Substitutions in a minibinder against an acyl-ACP thioesterase-like protein

A phenylalanine on a β-strand of the target stood out at the binding site, offering the binder both backbone hydrogen bonding and an aromatic ring to rest against. The target was an acyl-ACP thioesterase-like C-terminal domain-containing protein from Sulfurimonas sp., possibly one domain of it, and the binder was an 85-residue miniprotein. All structures and outcomes described here were computed predictions, not laboratory measurements.

Target sequence: MDVNEKIDPITKGIYHKEFHVNRFDIDTYQHVNNIRYLQWMTESIPDDIADHYFMQSLNGRFINEAQQNDVMISCTNPLDEPGHFEHSIRSGNEGHFCAAARTIWKKKV

Starting binder sequence: QINPKDPEIYFRIYFDKDKKVLEKLYKKRKKDAAFAHIFKFGDTWVYIEVYIKNKKKNIPPINILGVRIEIKGNKVIVEYLPESQ

Computed backbone of the complex, before any changes:
């Protein structure tokens, strides 16, 4: 069984946002804290989804590191199943992907 | 100094108010997970599992929802922040 789930990073998304990597995003090893990728993916969800849904699950992988003063491009597309999304984070300066994920969101009660 | 192409780190994170739902996921997990744990986070329960596909050293720490995971060689070191129990 392949546990990778073959989560390939999307290159374009219906929803996207840019985030600047600042000093508070960098750990003591001079690398972007991995939780920032998860936060940036969450922030690219449109407000009307985020206001009415909560994240039930996230499956993902870290691919490459981002550097200070880079711009992170967070792309998000809905998948066929309602509440399912795919995400990528890529470096605006370097062009490489940093993370990829799929999320499942459930409606708030 | 870390080579970003190695290792590949895969993770799955689940949230549920019912711990038993997450316990079923834990029982179904693949046995090669580098880390798998259920903990309480605020008013919900969280289940995290992490897989590492390449055997490289110097993996950066993973900080997720009050859990810090360090991988040093073939050892996994886990630290929980004070609110989790």
């Amino acid at each position: 069984m392949d546990v990778n789930e073959k989560i390939d990073p999307i290159t374009k998304g219906i929803y996207h946002k840019e985030f600047h990597v600042n000093r508070f995003d960098i750990d003591t090893y001079q690398h972007v804290n991995n939780i920032r990728y998860l936060q940036w993916m969450t922030e690219s969800i449109p407000d009307d989804i985020a206001d009415h849904y909560f994240m039930q699950s996230l499956n993902g992988r870290f691919i490459n590191e981002a550097q200070q003063n880079d711009v992170m491009i967070s792309c998000t597309n809905p998948l066929d199943e309602p509440g399912h999304f795919e995400h990528s984070i890529r470096s605006g300066n370097e062009g490489h992907f940093c993370a990829a994920a799929r999320t499942i969101w459930k409606k708030k009660v | 100094q870390i080579n970003p192409k190695d290792p590949e780190i895969y993770f799955r994170i689940y949230f549920d108010k019912d711990k038993k739902v997450l316990e079923k996921l834990y029982k179904k997990r693949k046995k090669d997970a580098a880390f798998a744990h259920i903990f309480k986070f605020g008013d919900t329960w969280v289940y995290i599992e992490v897989y590492i596909k390449n055997k490289k050293k110097n993996i950066p720490p993973i900080n997720i929802l009050g859990v810090r995971i360090e991988i040093k060689g073939n050892k996994v070191i886990v630290e929980y922040l004070p609110e989790s129990q």

The binder's first strand paired with that target strand. Binder Ile9, Phe11, Ile13 and Phe15 made backbone hydrogen bonds to target Phe62, Gly60, Leu58 and Gln56, respectively, while binder Tyr10, Arg12 and Tyr14 lay against target Arg61, Asn59 and Ser57. Each trial applied script-chosen substitutions to the working design, meaning the best design up to that point.

In trial 1, the complex bearing P4H/F11Y was predicted to be about as tight as the starting one. Binder Phe11 had nestled among target Leu38, Leu58, Gly60, Arg61 and Phe62. The more polar tyrosine kept only the backbone bond to Gly60 and the packing against Phe62. Binder His4 lost proline's faint contact with target Ile63, while binder Ile64 gained contact with target Asn34.

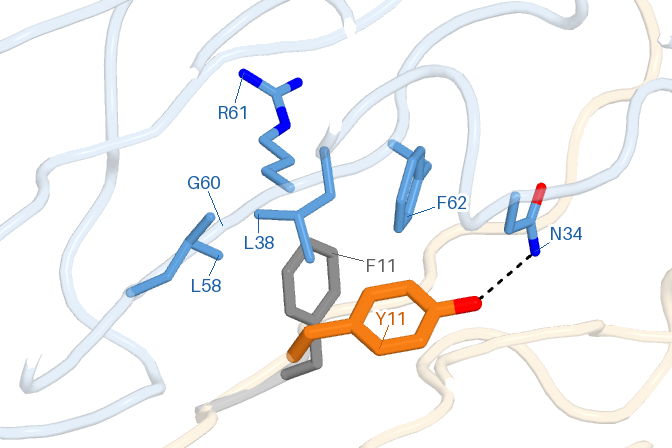
F11Y is shown with the old side chain in gray, the new one in orange and target residues, including Leu38, Leu58 and Phe62, in blue. Here and below, any dashes link polar atoms that lie close in one sampled model; the description keeps to bonds found in a majority of the models.

When P4S/Y10A was modeled in trial 2, the stability of the complex was essentially unaffected. Binder Tyr10 had rested on target Asn4 and Arg61, whereas alanine only grazed Gly60 and Arg61, and binder Ser4 had no lasting contact. This suggested that the ring at position 10 contributed little.

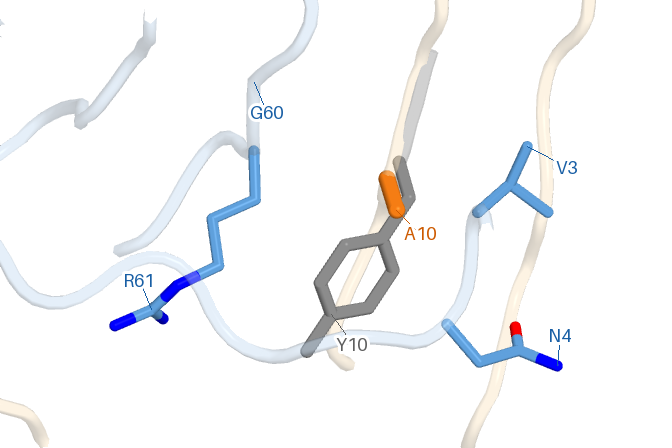
Y10A is shown with target Val3, Asn4, Gly60 and Arg61.

The D32E variant of trial 3 was computed to bind much like the working design. The substitution lengthened an acidic side chain in a binder loop, and neither version engaged the target consistently.

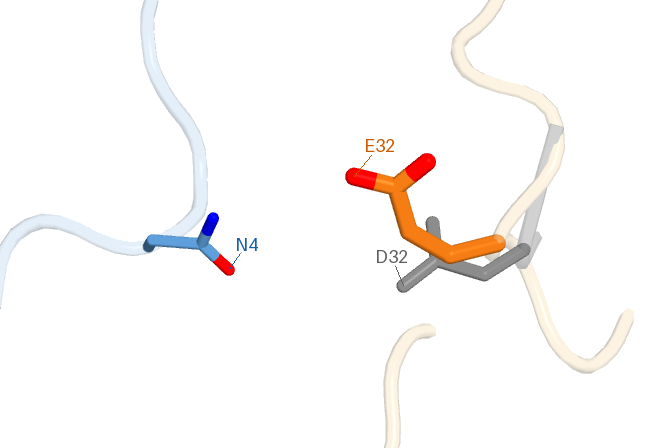
D32E is shown with target Asn4.

Adding Y10W/K53L in trial 4 was expected to make little difference to binding. Binder Trp10 stayed on target Arg61 and exchanged Asn4 for Lys6, while binder Leu53 lost lysine's light touch on target Asn4. Binder Pro60 and Ile62 met target His31 and Asn34, respectively, without net benefit.

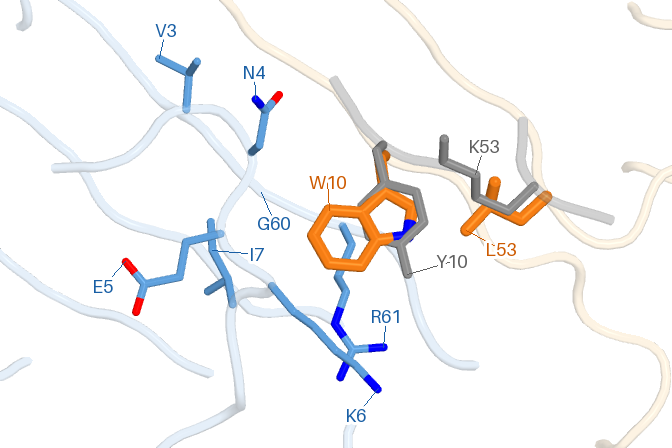
Y10W/K53L is shown with target residues including Asn4, Lys6 and Arg61.

In trial 5, the predicted effect of N58E was to leave binding as it was. This binder loop position had no stable target partner before or after gaining a charge. Binder Tyr10 parted from target Asn4 at no evident cost.

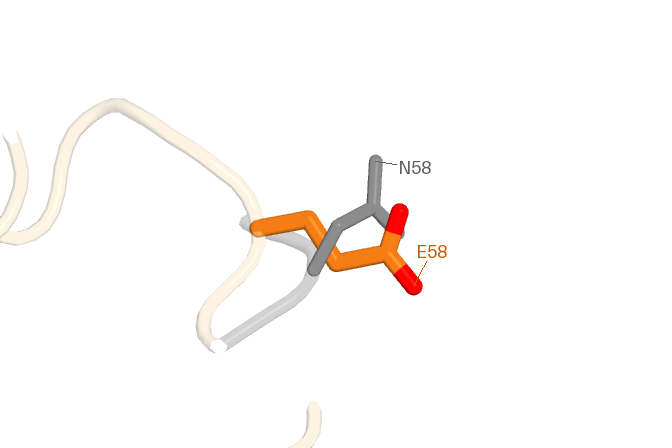
N58E is shown with no target residue near enough to draw.

Given I13M in trial 6, the model expected unaltered binding. Binder Met13 kept the backbone bond to target Leu58 and added packing against Leu38 and Leu58. A flexible nonpolar side chain suits these leucines, but the extra contact brought no clear gain.

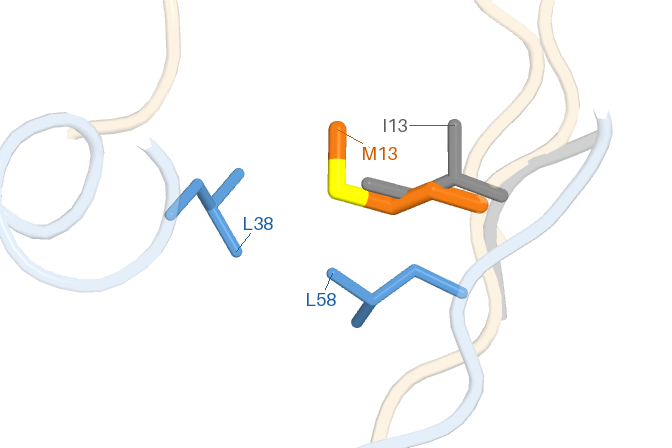
I13M is shown with target Leu38 and Leu58.

In trial 7, the complex bearing P4E/K30A was predicted to be about as tight as that of the working design. Binder Pro4 and Lys30 had only brushed target Ile63 and Asp2, respectively, and their replacements made no persistent contact. Binder Arg12 gained a hydrogen bond to target Asn59.

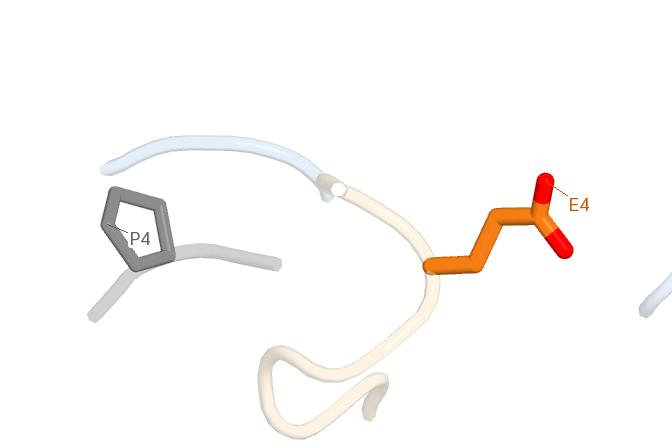
P4E is shown with the old binder overlaid on the new pose and no target residue near enough to draw.

When P4S was modeled alone in trial 8, the complex was neither stabilized nor destabilized. The serine skimmed target Ile63 and Asn64, remaining as peripheral as the proline. Binder Pro60 met target His31, and binder Tyr10 left target Asn4.

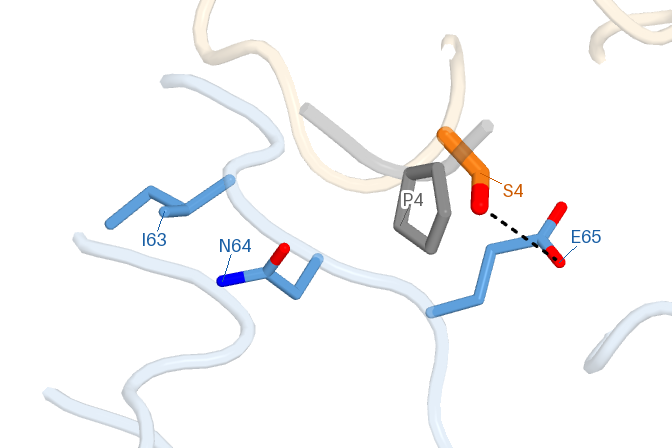
P4S is shown with target Ile63, Asn64 and Glu65.

The Y26E/N63Q variant of trial 9 matched the working design in predicted binding. Binder position 26, in the first helix, remained out of regular contact with the target. Binder Asn63 had lain loosely beside target Asn33 and Ile35, and glutamine instead bonded backbone to backbone with target Asn34, an interaction that made no direct use of its longer side chain.

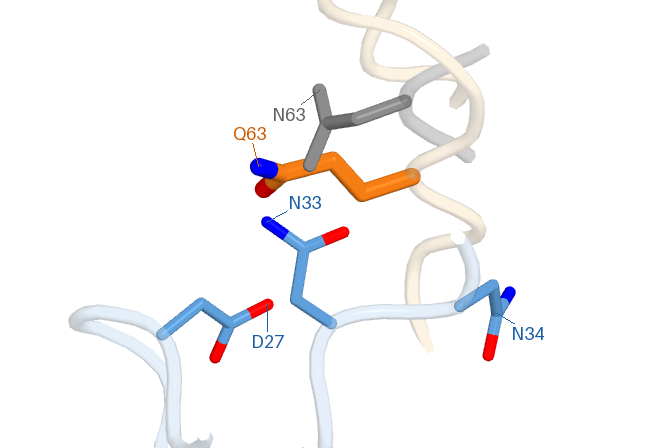
N63Q is shown with target Asp27, Asn33 and Asn34.

Adding K30G in trial 10 was expected to leave binding about the same. Removing the side chain ended a marginal contact with target Asp2, while binder Pro60 settled against target His31 and Glu65. Despite their opposite charges, the lysine and aspartate appeared to matter little to each other.

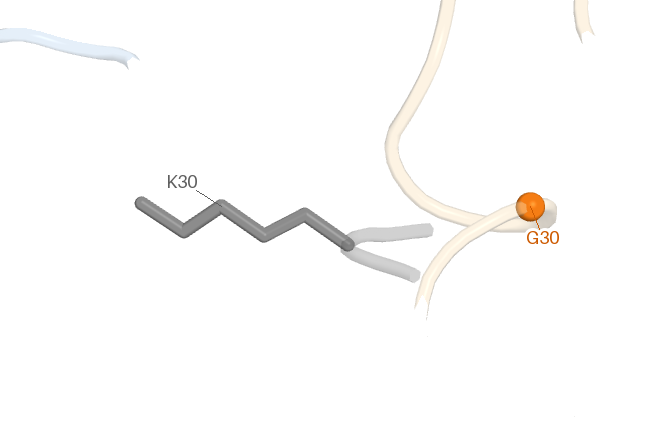
K30G is shown with the old binder overlaid on the new pose and no target residue near enough to draw.

In trial 11, the computed effect of R12E on binding was negligible. Glutamate lay against target Asn59 as arginine had, suggesting that this contact with a neutral amide did not depend on charge. Binder Leu65 also reached target Leu38.

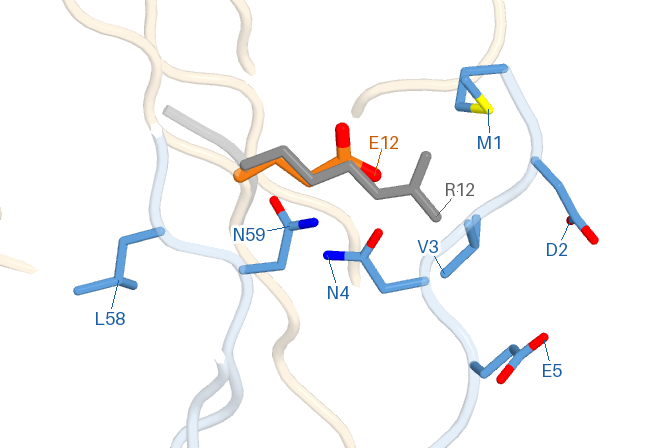
R12E is shown with target Met1 through Glu5, Leu58 and Asn59.

Given Y10L/Y14R in trial 12, the model expected essentially unchanged binding. Binder Leu10 retained target Arg61 but not Asn4. Binder Arg14 stayed against target Ser57 and added hydrogen bonds to Asn59 and the Leu58 backbone. Such bonds compete with water, which may have limited their value, although the substitutions could also have offset each other. The starting sequence remained the working design.

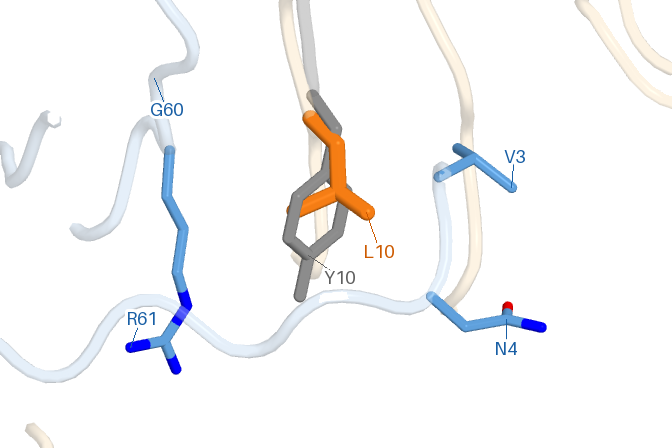
Y10L is shown with target Val3, Asn4, Gly60 and Arg61.

In trial 13, the complex bearing K30V was predicted to be tighter, and this variant became the working design. Valine made no sustained target contact, but binder Tyr14 gained a hydrogen bond to target Asn59 and binder Pro60 met target His31, while binder Tyr10 left target Asn4. Losing lysine's slight contact with target Asp2 could not explain the gain, since alanine and glycine had done the same, and glycine had also produced the His31 contact. The β-branched valine may have shaped its loop favorably, but the contacts did not establish a cause.

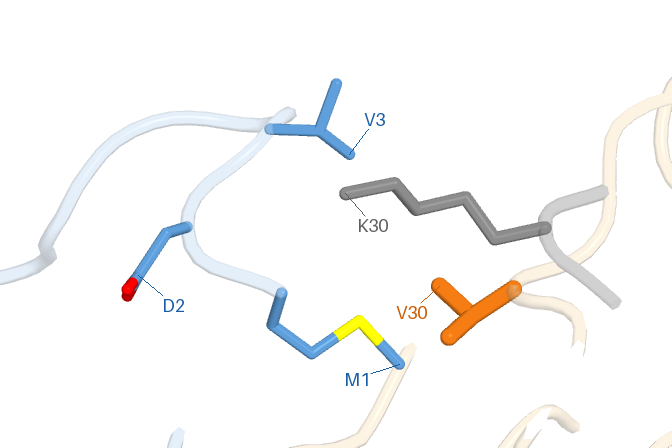
K30V is shown with target Met1, Asp2 and Val3.

When I48T/L65I was modeled in trial 14, the complex was stabilized, and both substitutions were carried forward. Binder Leu65 had only grazed target Ile35, whereas isoleucine packed against both Ile35 and Leu38, a nonpolar patch on a target helix. Binder Ile13 and Ile62 gained packing with target Leu58 and Phe62, respectively, and binder Pro61 left target His31. Position 48 had no regular target contact in either form. Better hydrophobic fit was a plausible explanation, but neither substitution was tested alone.

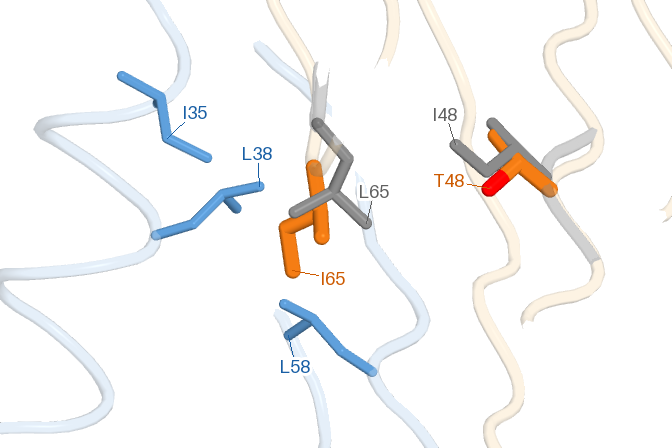
I48T/L65I is shown with target Ile35, Leu38 and Leu58.

The Y51F variant of trial 15 was predicted to bind no differently from the new working design. It removed a hydroxyl group from the binder's third strand, at a position where neither ring held on to the target.

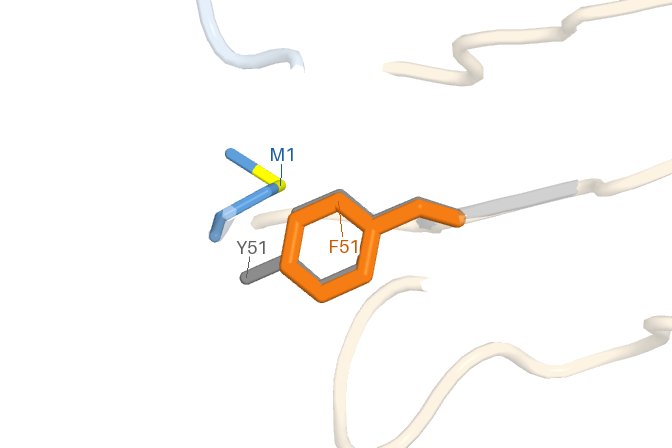
Y51F is shown with target Met1.

Adding I13L in trial 16 was expected to make binding neither tighter nor weaker. Leucine preserved the backbone bond to target Leu58 but exchanged packing there for a backbone hydrogen bond with Asn59. Binder Ile65 lost target Leu38, while binder Arg12, Tyr51 and Pro60 reached target Met1, Val3 and Tyr29, respectively. These changes may have balanced out.

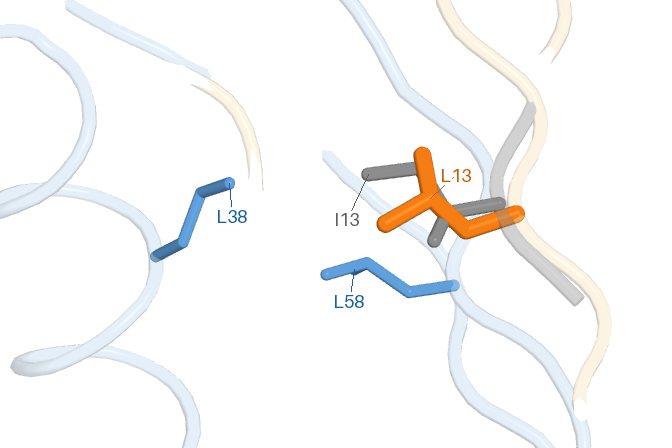
I13L is shown with target Leu38 and Leu58.

In trial 17, the predicted effect of I65P was to strengthen binding, and it entered the working design. Proline kept contact with target Ile35 but gave up Leu38, and binder Tyr14 lost its packing against target Asn59. However, binder Pro61 gained a backbone hydrogen bond to target Asn34, and binder Asn63 gained hydrogen bonds to target Asn33 and Asn34. Because its ring restricts the backbone, proline may have held the preceding segment in position for these bonds.

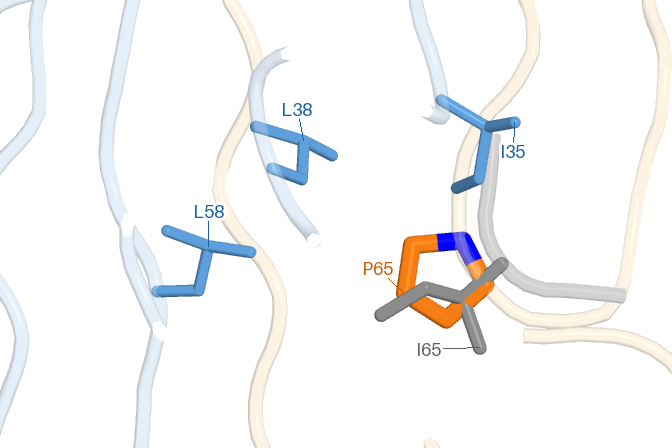
I65P is shown with target Ile35, Leu38 and Leu58.

Given Y10Q in trial 18, the model expected unaltered binding, and the substitution was not retained. Binder Tyr10 had by then lain against target Glu5 and Arg61, whereas glutamine made only glancing contact with these, Val3 and Gly60. A new salt bridge from binder Glu8 to target Arg61 may have compensated, although position 10 had tolerated every earlier replacement too.

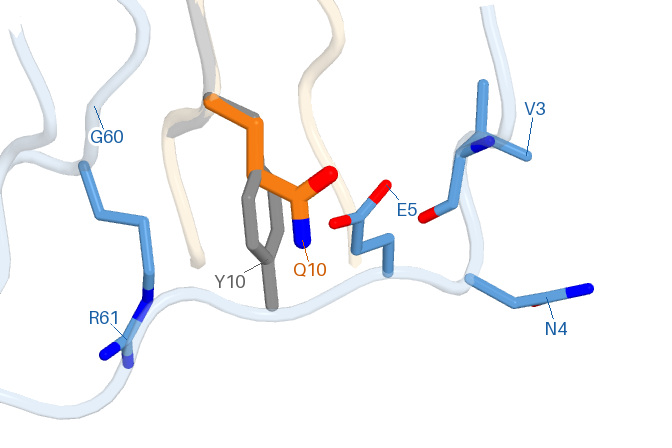
Y10Q is shown with target Val3, Asn4, Glu5, Gly60 and Arg61.

The best design overall came from trial 17. It differed from the start by K30V/I48T/L65P and was predicted to be a far better binder, with a confidently modeled interface.

Final binder sequence: QINPKDPEIYFRIYFDKDKKVLEKLYKKRVKDAAFAHIFKFGDTWVYTEVYIKNKKKNIPPINIPGVRIEIKGNKVIVEYLPESQ

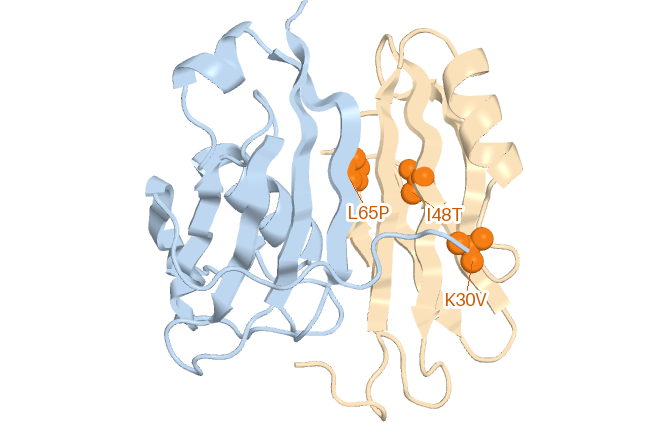
The final complex is shown with the target in pale blue, the binder in pale orange and the side chains that differ from the start as orange spheres.

Taken together, the predictions favored a binder that paired with the target strand from Gln56 to Phe62 through the backbones of binder Ile9, Phe11, Ile13 and Phe15. Their nonpolar side chains covered target Phe62, Leu58, Leu38 and Met55. Phenylalanine packed more widely than tyrosine at position 11, although the tyrosine-bearing variant fared similarly, and isoleucine, leucine or methionine served at 13. Intervening positions 10, 12 and 14 accepted quite different side chains.

The predictions also favored a second contact area around the target helix and the loop before it. Proline was the best residue tried at binder position 65, against target Ile35. Nearby, binder Ile62 and Ile64 supplied hydrophobic cover for target Phe62, and the small, polar binder Asn63 hydrogen-bonded to target Asp27, Asn33 and Asn34. Binder Arg68 formed a salt bridge with target Asp27, and binder Glu70 and Lys72 hydrogen-bonded to target Tyr29, although those three positions were never varied. Valine was preferred at binder position 30, probably through an indirect effect.

No trial was predicted to weaken binding clearly, so no side chain was ruled out. What the predictions discouraged was reliance on peripheral charge changes or on an added contact alone. They favored keeping the strand pairing intact while combining compact nonpolar packing at target Ile35 with hydrogen bonding to the neighboring asparagines.